Antibody Fv variants against a DUF503 protein

The target is the DUF503 domain-containing protein from Clostridia bacterium: MNSLRPGEKKKNMLVGTCFLTLYIHSSISLKDKRRVVQGLCHRLRKRFPVCVAEIDYQEYWQKAGLGVAYLSNESSQIYRVLQQVVNYVDCSADVEIVDFFIEIL

The starting Fv, numbered sequentially along each chain, is: VH: QVQLQESGAGLVKPSETLSLTCGVAGGSIGSDISSWIRQPPGKGLEWIGEIPWGGNTIYNPSLKSRVTISVDTSKSQFSLKLSSVTAADTAVYYCARDDLELGESSDQEYWGQGTLVTVSS VL: DIQMTQSPSILSASVGDRVTITCRASQSVLGRLAWYQQKPGKAPTLVIYDTSNLQSGVPSRFSGTESGTEFTLTISSLQPDDFATYYCQQNRAHFDTFGQGTKLEIK

Here is the predicted structure of the unmutated complex.
């Protein structure tokens, strides 16, 4: 059995992230935004094997920053799954994607 | 801890509208997804649709033209309406809820006991 | 839409047997696959979620695995309480779909 050396990683453990900046047209309060964002996060957790949370713009009534994370041993699968997440959100009538960024850590 | 109860008429005439309500008791306030599922006697489960806490519905495409799911958050109730029913719509109807309580370690799914709706003259 | 094809439709077995039930998805479900148990006159109860995660309170003799788009529910040593109908369900697509069910009967 060989021990790992300093700086060595376990075989092919990759974490992908996607940050989405969202605009919520119908929201007129933090409570309205929370309802929309929490509902979207719940659907994403149900439909995709991802971690998701609102990680920025919590004080804004009509803006939210969502962070999404996915663990895989293949970078192509990470991009495929995270793009599917982006496409799913893009089809939602509740929000508009202002910007998104996918990165493998 | 969370309890669901279906209610509504158990007998519906052909061509009329089936209407059911699911009352939700217990649990904490949060972002839940509520669903309707049906099962014709002696047959398998068919997903009808869902409505999340935020109000956006999703329906089974085979039923979409006839189904409406709605929510009344003030009464903690969800409703199902299915129009233009036939004998093929005779089934046990279930409501179900995915528990999404932040900070909970439980992956809990709750079902009502089901209610038989018979479509007959 | 993702179609779920279960097999067999009926499975006869004896107490103590190891049994397997198979569910095939028409396309990838990214592991969003559940198994439900239903006894006559009762609502379905969740056994396995996300392919292989055992629901709280479910005996450890139940397990789930996947290979590609094929999913397997295994009961390692069948008990009298396990005779029921089993359904798989995918919840990856926009619409949930159930398999047709497998009735597990006493031989």
């Amino acid at each position: 059995m060989n021990s790992l050396r300093p700086g060595e990683k376990k075989k092919n453990m990759l974490v992908g992230t996607c940050f989405l900046t969202l605009y919520i047209h119908s929201s007129i309060s933090l409570k309205d935004k929370r309802r929309v964002v929490q509902g979207l996060c719940h659907r994403l957790r149900k439909r995709f094997p991802v971690c998701v949370a609102e990680i920025d713009y919590q004080e804004y009534w009509q803006k939210a920053g969502l962070g999404v994370a996915y663990l895989s041993n293949e970078s192509s699968q990470i991009y495929r799954v995270l793009q599917q997440v982006v496409n799913y959100v893009d089809c939602s009538a509740d929000v508009e994607i202002v910007d998104f960024f996918i990165e493998i850590l | 801890q969370v309890q669901l109860q279906e209610s509504g008429a158990g007998l519906v005439k052909p061509s009329e509208t089936l209407s059911l309500t699911c009352g939700v008791a217990g649990g904490s306030i949060g972002s839940d997804i509520s669903s309707w599922i049906r099962q014709p006697p002696g047959k398998g489960l068919e997903w009808i649709g869902e409505i999340p806490w935020g109000g956006n519905t999703i329906y089974n495409p085979s039923l979409k033209s006839r189904v409406t799911i709605s929510v009344d958050t003030s009464k903690s109730q969800f409703s199902l309406k299915l129009s233009s029913v036939t004998a093929a719509d005779t089934a046990v109807y279930y409501c179900a809820r995915d528990d999404l309580e932040l900070g909970e370690s439980s992956d809990q799914e709750y079902w009502g006991q089901g209610t038989l709706v018979t479509v007959s003259s | 839409d993702i179609q779920m094809t279960q097999s067999p439709s009926i499975l006869s077995a004896s107490v103590g047997d190891r049994v397997t039930i198979t569910c095939r998805a028409s396309q990838s479900v990214l592991g969003r696959l559940a198994w439900y148990q239903q006894k006559p006159g009762k609502a379905p109860t969740l056994v396995i979620y996300d392919t292989s995660n055992l629901q709280s309170g479910v005996p450890s003799r139940f397990s789930g695995t996947e290979s590609g788009t094929e999913f397997t529910l295994t009961i390692s040593s069948l008990q009298p309480d396990d005779f029921a109908t089993y359904y798989c369900q995918q919840n990856r697509a926009h619409f949930d779909t159930f398999g047709q069910g497998t009735k597990l009967e006493i031989k």

Every structure and binding outcome here is a computed prediction, not a measurement.

The first design changes VH Ile33 to Ser in CDR-H1. The starting Fv, the initial baseline, cannot be placed reliably on the target, so the isoleucine has no assignable contacts. The variant is a poorer predicted binder and is dropped. Its placement is also uncertain, leaving the loss of hydrophobic surface as only a possible cause.

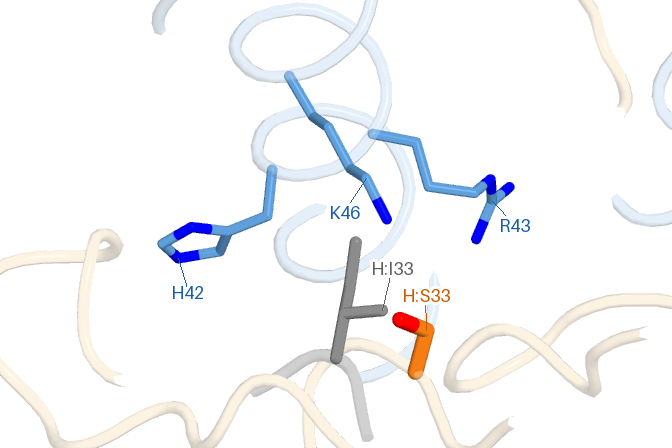
VH Ile33 to Ser, with the old side chain in gray, the new one in orange, and target His42, Arg43 and Lys46 in blue. Throughout, dashed lines are the polar contacts of just the one model drawn; the discussion ignores those that don't recur across predictions.

Next, VH Asp98 to Glu lengthens a CDR-H3 side chain whose partners are unknown. This is a poorer predicted binder than the baseline. No dependable contacts emerge to explain why, but the charge is unchanged, which suggests that side-chain length matters here.

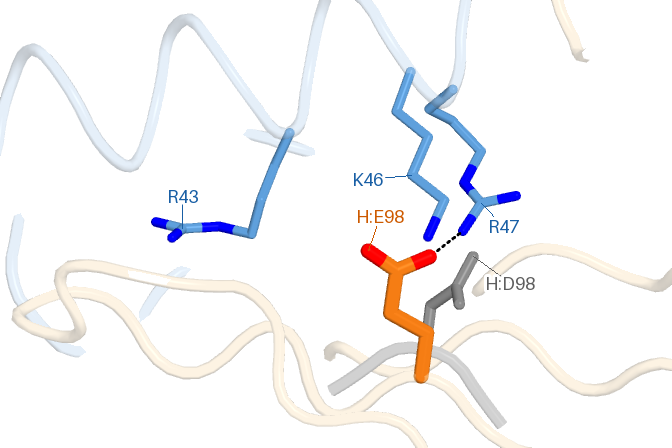
VH Asp98 to Glu, with target Arg43, Lys46 and Arg47.

VL Arg32 to Gly in CDR-L1 comes together with VL Phe95 to Trp in CDR-L3, neither old residue having defined contacts. The pair makes a poorer predicted binder, still without a settled pose. One mutation removes a charged side chain and the other enlarges an aromatic one, and their effects cannot be separated.

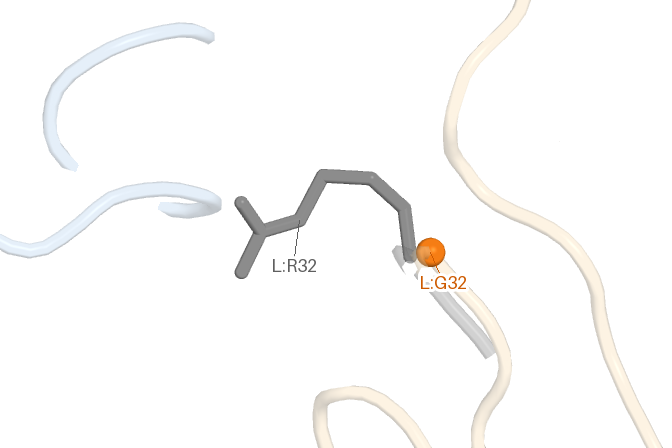
VL Arg32 to Gly, with no target residue near enough to draw.

VL Leu30 to Asp puts a charge in place of a hydrophobic CDR-L1 residue, again one with unresolved contacts. The result is a poorer predicted binder. The position may prefer a nonpolar side chain, although the modelled complex is too uncertain to show it.

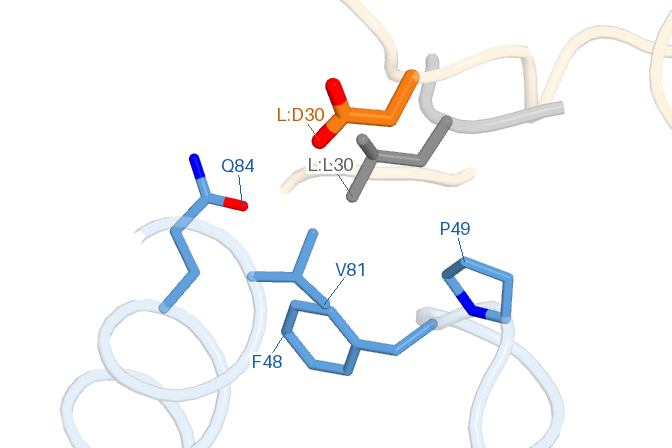
VL Leu30 to Asp, with target Phe48, Pro49, Val81 and Gln84.

Another design combines VL Leu30 to Val with VL Arg32 to Phe, both without known partners in the baseline. It is a poorer predicted binder, so the starting sequence stays. There is no trustworthy pose to tell whether the shorter reach of valine, the exchange of arginine for a neutral ring, or both are responsible.

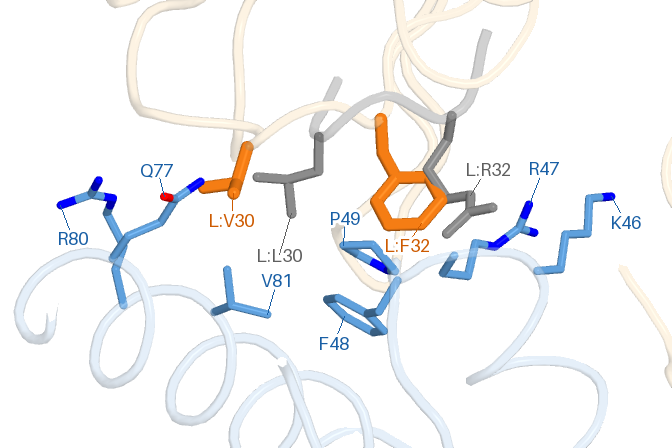
VL Leu30 to Val and VL Arg32 to Phe, with target residues including Arg47, Phe48, Pro49 and Val81.

In CDR-H2, VH Asn56 to Ser shortens a polar residue with no established contacts. This design is a better predicted binder and becomes the baseline. The Fv now has a credible pose, in which the backbone of VH Ser56 hydrogen-bonds to target Arg43 and Asp94, and its hydroxyl also bonds to that aspartate. The smaller side chain probably lets the loop sit close enough to make these bonds.

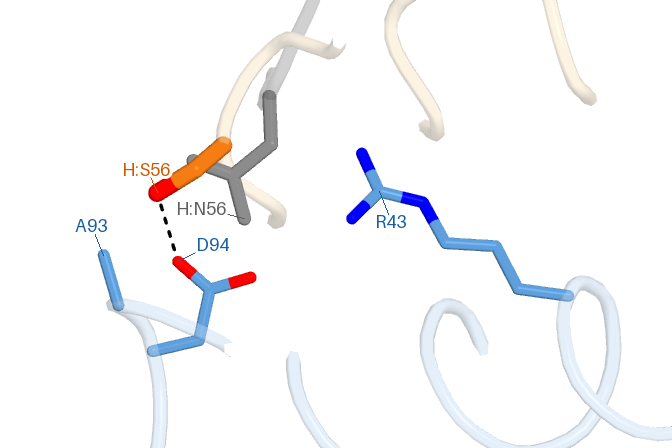
VH Asn56 to Ser, with target Arg43, Ala93 and Asp94.

With the serine carried forward, VH Gly55 to Ile alters the neighbouring residue, which just grazes target Asp94. The variant is a far poorer predicted binder. It can no longer be placed with confidence, perhaps because a branched side chain crowds the interface or the loop needs the backbone freedom of glycine.

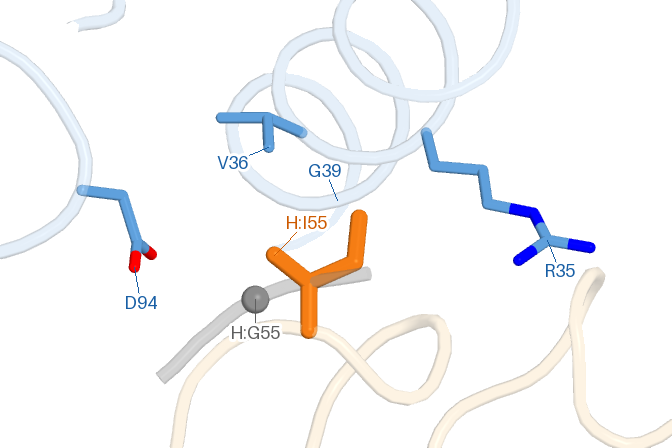
VH Gly55 to Ile, with target Arg35, Val36, Gly39 and Asp94.

VL Asn91 to Val changes a CDR-L3 residue that rests against target Lys46 and hydrogen-bonds through its backbone to target Arg47. As a predicted binder the design is about equal to the baseline, which keeps asparagine. Valine makes the same contacts, plausibly because neither requires the side-chain amide.

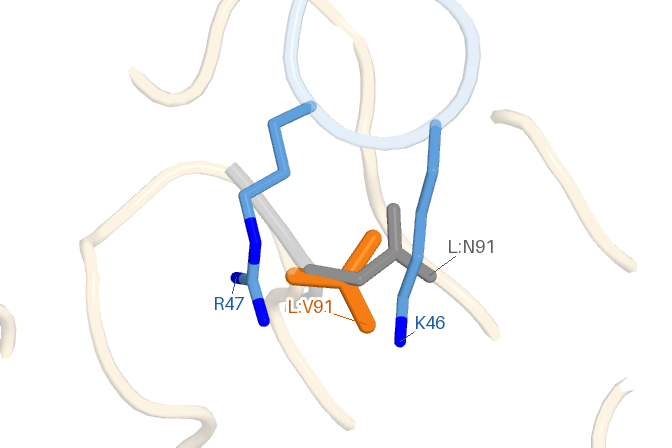
VL Asn91 to Val, with target Lys46 and Arg47.

VH Gly55 to Glu introduces an acid where the glycine lightly brushes target Asp94. A far poorer predicted binder results, with no reliable pose. Repulsion from the aspartate could contribute, but uncharged isoleucine also fares badly, so a need for the small size or flexibility of glycine is the simpler inference.

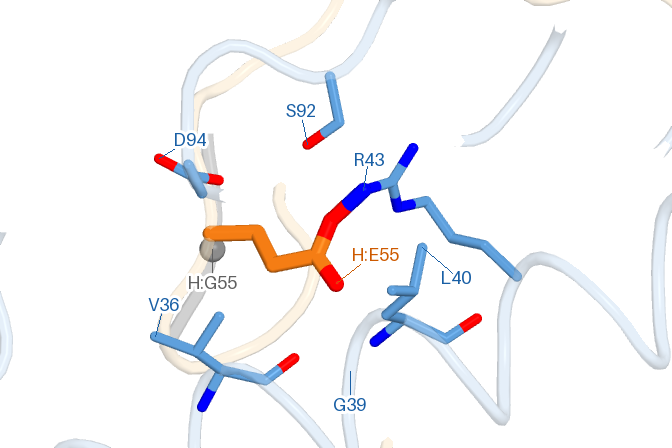
VH Gly55 to Glu, with target residues including Val36, Gly39, Arg43 and Asp94.

The next design pairs VH Asp32 to Tyr in CDR-H1 with VH Pro52 to Asp in CDR-H2. The old aspartate hardly reaches target His42, while the proline lies against target Arg43. This is a better predicted binder, and both mutations enter the baseline.

VH Tyr32 remains marginal to the interface. VH Asp52 sits against target Gly39 and Arg43 and forms a salt bridge with the arginine, though it also approaches the like charge of target Asp94. Nearby, VH Ser31 gains packing and a hydrogen bond with target His42, and the VH Trp53 backbone bonds to target Arg35, while VH Ser56 loses its bonds to target Asp94. The salt bridge is a plausible source of the gain, but neither mutation is tested alone.

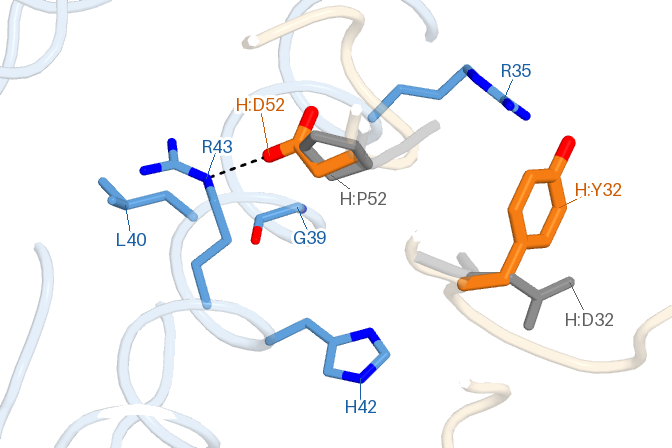
VH Asp32 to Tyr and VH Pro52 to Asp, with target Arg35, Gly39, Leu40, His42 and Arg43.

VH Tyr32 to Asp is then combined with VL Asn91 to Asp. The tyrosine only skims target His42, and the asparagine contacts target Lys46 and Arg47 as before. The design is a far poorer predicted binder and is set aside. Its pose is uncertain, so contacts cannot assign the blame. Either carboxylate might be costly to bury without a well-aligned partner, even beside a basic surface.

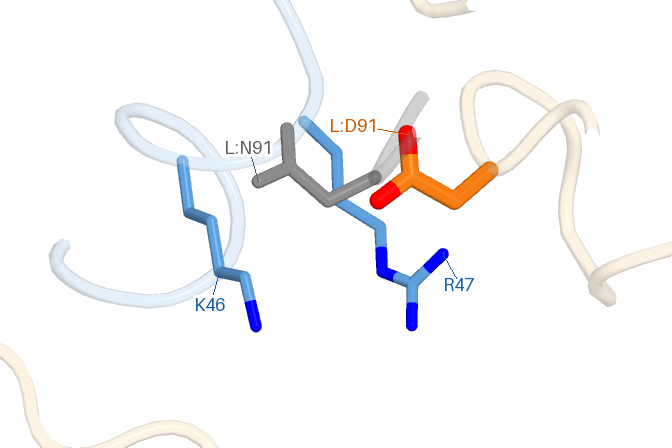
VL Asn91 to Asp, with target Lys46 and Arg47.

VL Arg32 to Tyr replaces a side chain that lies along target Arg47, Phe48 and Pro49 and hydrogen-bonds to the backbone of target Arg45 and Phe48. Against the baseline, it is a far poorer predicted binder. No dependable pose remains. A rigid phenol probably cannot reproduce the way arginine combines a flexible stem for packing with several hydrogen-bond donors at its tip.

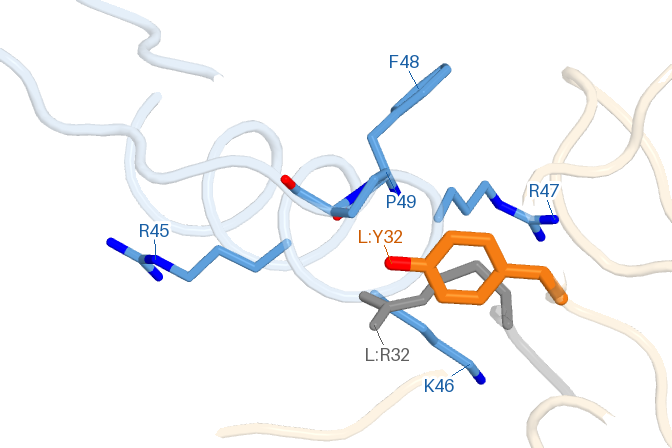
VL Arg32 to Tyr, with target Arg45, Lys46, Arg47, Phe48 and Pro49.

VH Glu50 to Thr changes a CDR-H2 residue that forms salt bridges with target Lys46 and Arg47. The variant is a far poorer predicted binder, and glutamate stays. The new complex is too uncertain for contacts to be read, but threonine is short and neutral, so the loss of charge pairing is the likely cause.

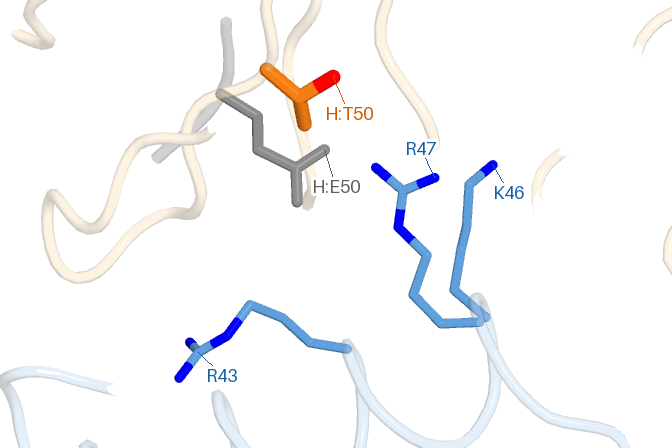
VH Glu50 to Thr, with target Arg43, Lys46 and Arg47.

VL Asn91 to Val is now made in the baseline carrying VH Tyr32, Asp52 and Ser56. The asparagine still leans on target Lys46, with its backbone bonded to target Arg47. This time the design is a far better predicted binder, and it becomes the baseline.

Valine keeps the same local contacts, and the differences appear in the other chain. VH Glu50 adds packing and a salt bridge with target Arg43, the VH Ser56 backbone picks up a bond to that arginine, and VH Asp52 is no longer close to target Asp94. Valine may let the Fv settle into a position with better charge pairing. Since the same mutation was neutral earlier, its benefit appears to depend on VH Tyr32, VH Asp52 or both.

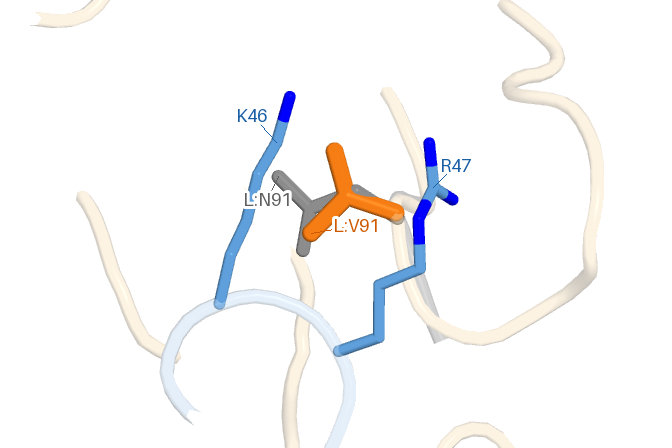
VL Asn91 to Val, shown beside target Lys46 and Arg47.

In CDR-H3, VH Glu104 to Ser replaces an acid in glancing contact with target Arg45. The result is a comparable predicted binder, and the baseline is unchanged. The serine backbone hydrogen-bonds to that arginine. The glutamate probably contributes little, or the new bond offsets its loss.

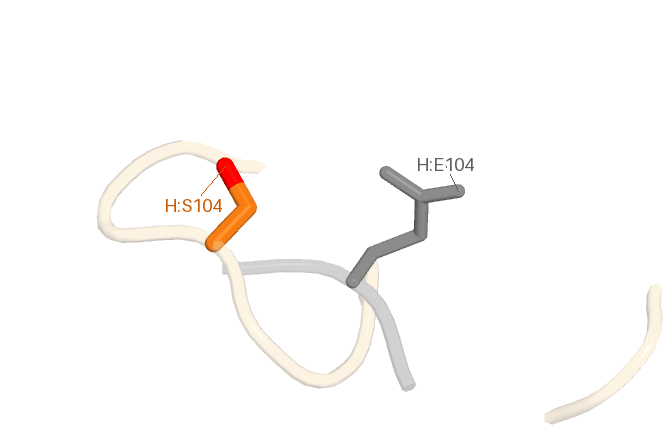
VH Glu104 to Ser, with no target residue near enough to draw.

The best design overall carries VH Asp32 to Tyr, VH Pro52 to Asp, VH Asn56 to Ser and VL Asn91 to Val. It is a far better predicted binder than the start and has a confidently modelled interface. Its sequence is: VH: QVQLQESGAGLVKPSETLSLTCGVAGGSIGSYISSWIRQPPGKGLEWIGEIDWGGSTIYNPSLKSRVTISVDTSKSQFSLKLSSVTAADTAVYYCARDDLELGESSDQEYWGQGTLVTVSS VL: DIQMTQSPSILSASVGDRVTITCRASQSVLGRLAWYQQKPGKAPTLVIYDTSNLQSGVPSRFSGTESGTEFTLTISSLQPDDFATYYCQQVRAHFDTFGQGTKLEIK

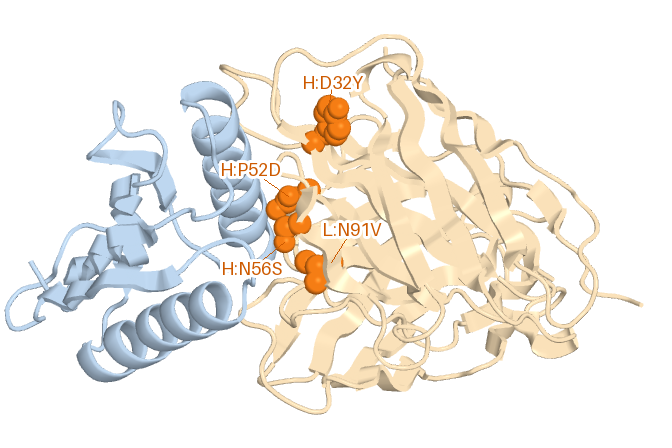
The whole final complex, with the target in pale blue, the Fv in pale orange and the side chains that differ from the start as orange spheres.

Against this target, the predictions favor well-placed acids facing a basic helix. VH Glu50 pairs with target Arg43, Lys46 and Arg47, supported by VH Asp52 at target Arg43 and VL Asp96 at target Arg47. Hydrophobic side chains flank these bridges, with VH Ile33 against target His42 and Arg43, and VH Leu100 against target His42 and Arg45. Small residues suit CDR-H2, namely glycine at VH 55 and serine at VH 56, which in the final model bonds to target Arg43 and Asp94.

In VL, the predictions favor Leu30 on the nonpolar patch of target Phe48, Pro49 and Val81, and VL Arg32 reaching the backbone of target Phe48. Valine is preferred at VL 91 once VH Tyr32 and Asp52 are present. The changes to avoid are adding bulk at VH 55, removing the acid at VH 50 and replacing VL Arg32 with an aromatic residue. Negative charge is not favored everywhere: designs that add it at VL 30, at VH 55, or at VH 32 and VL 91 together are all poorer predicted binders.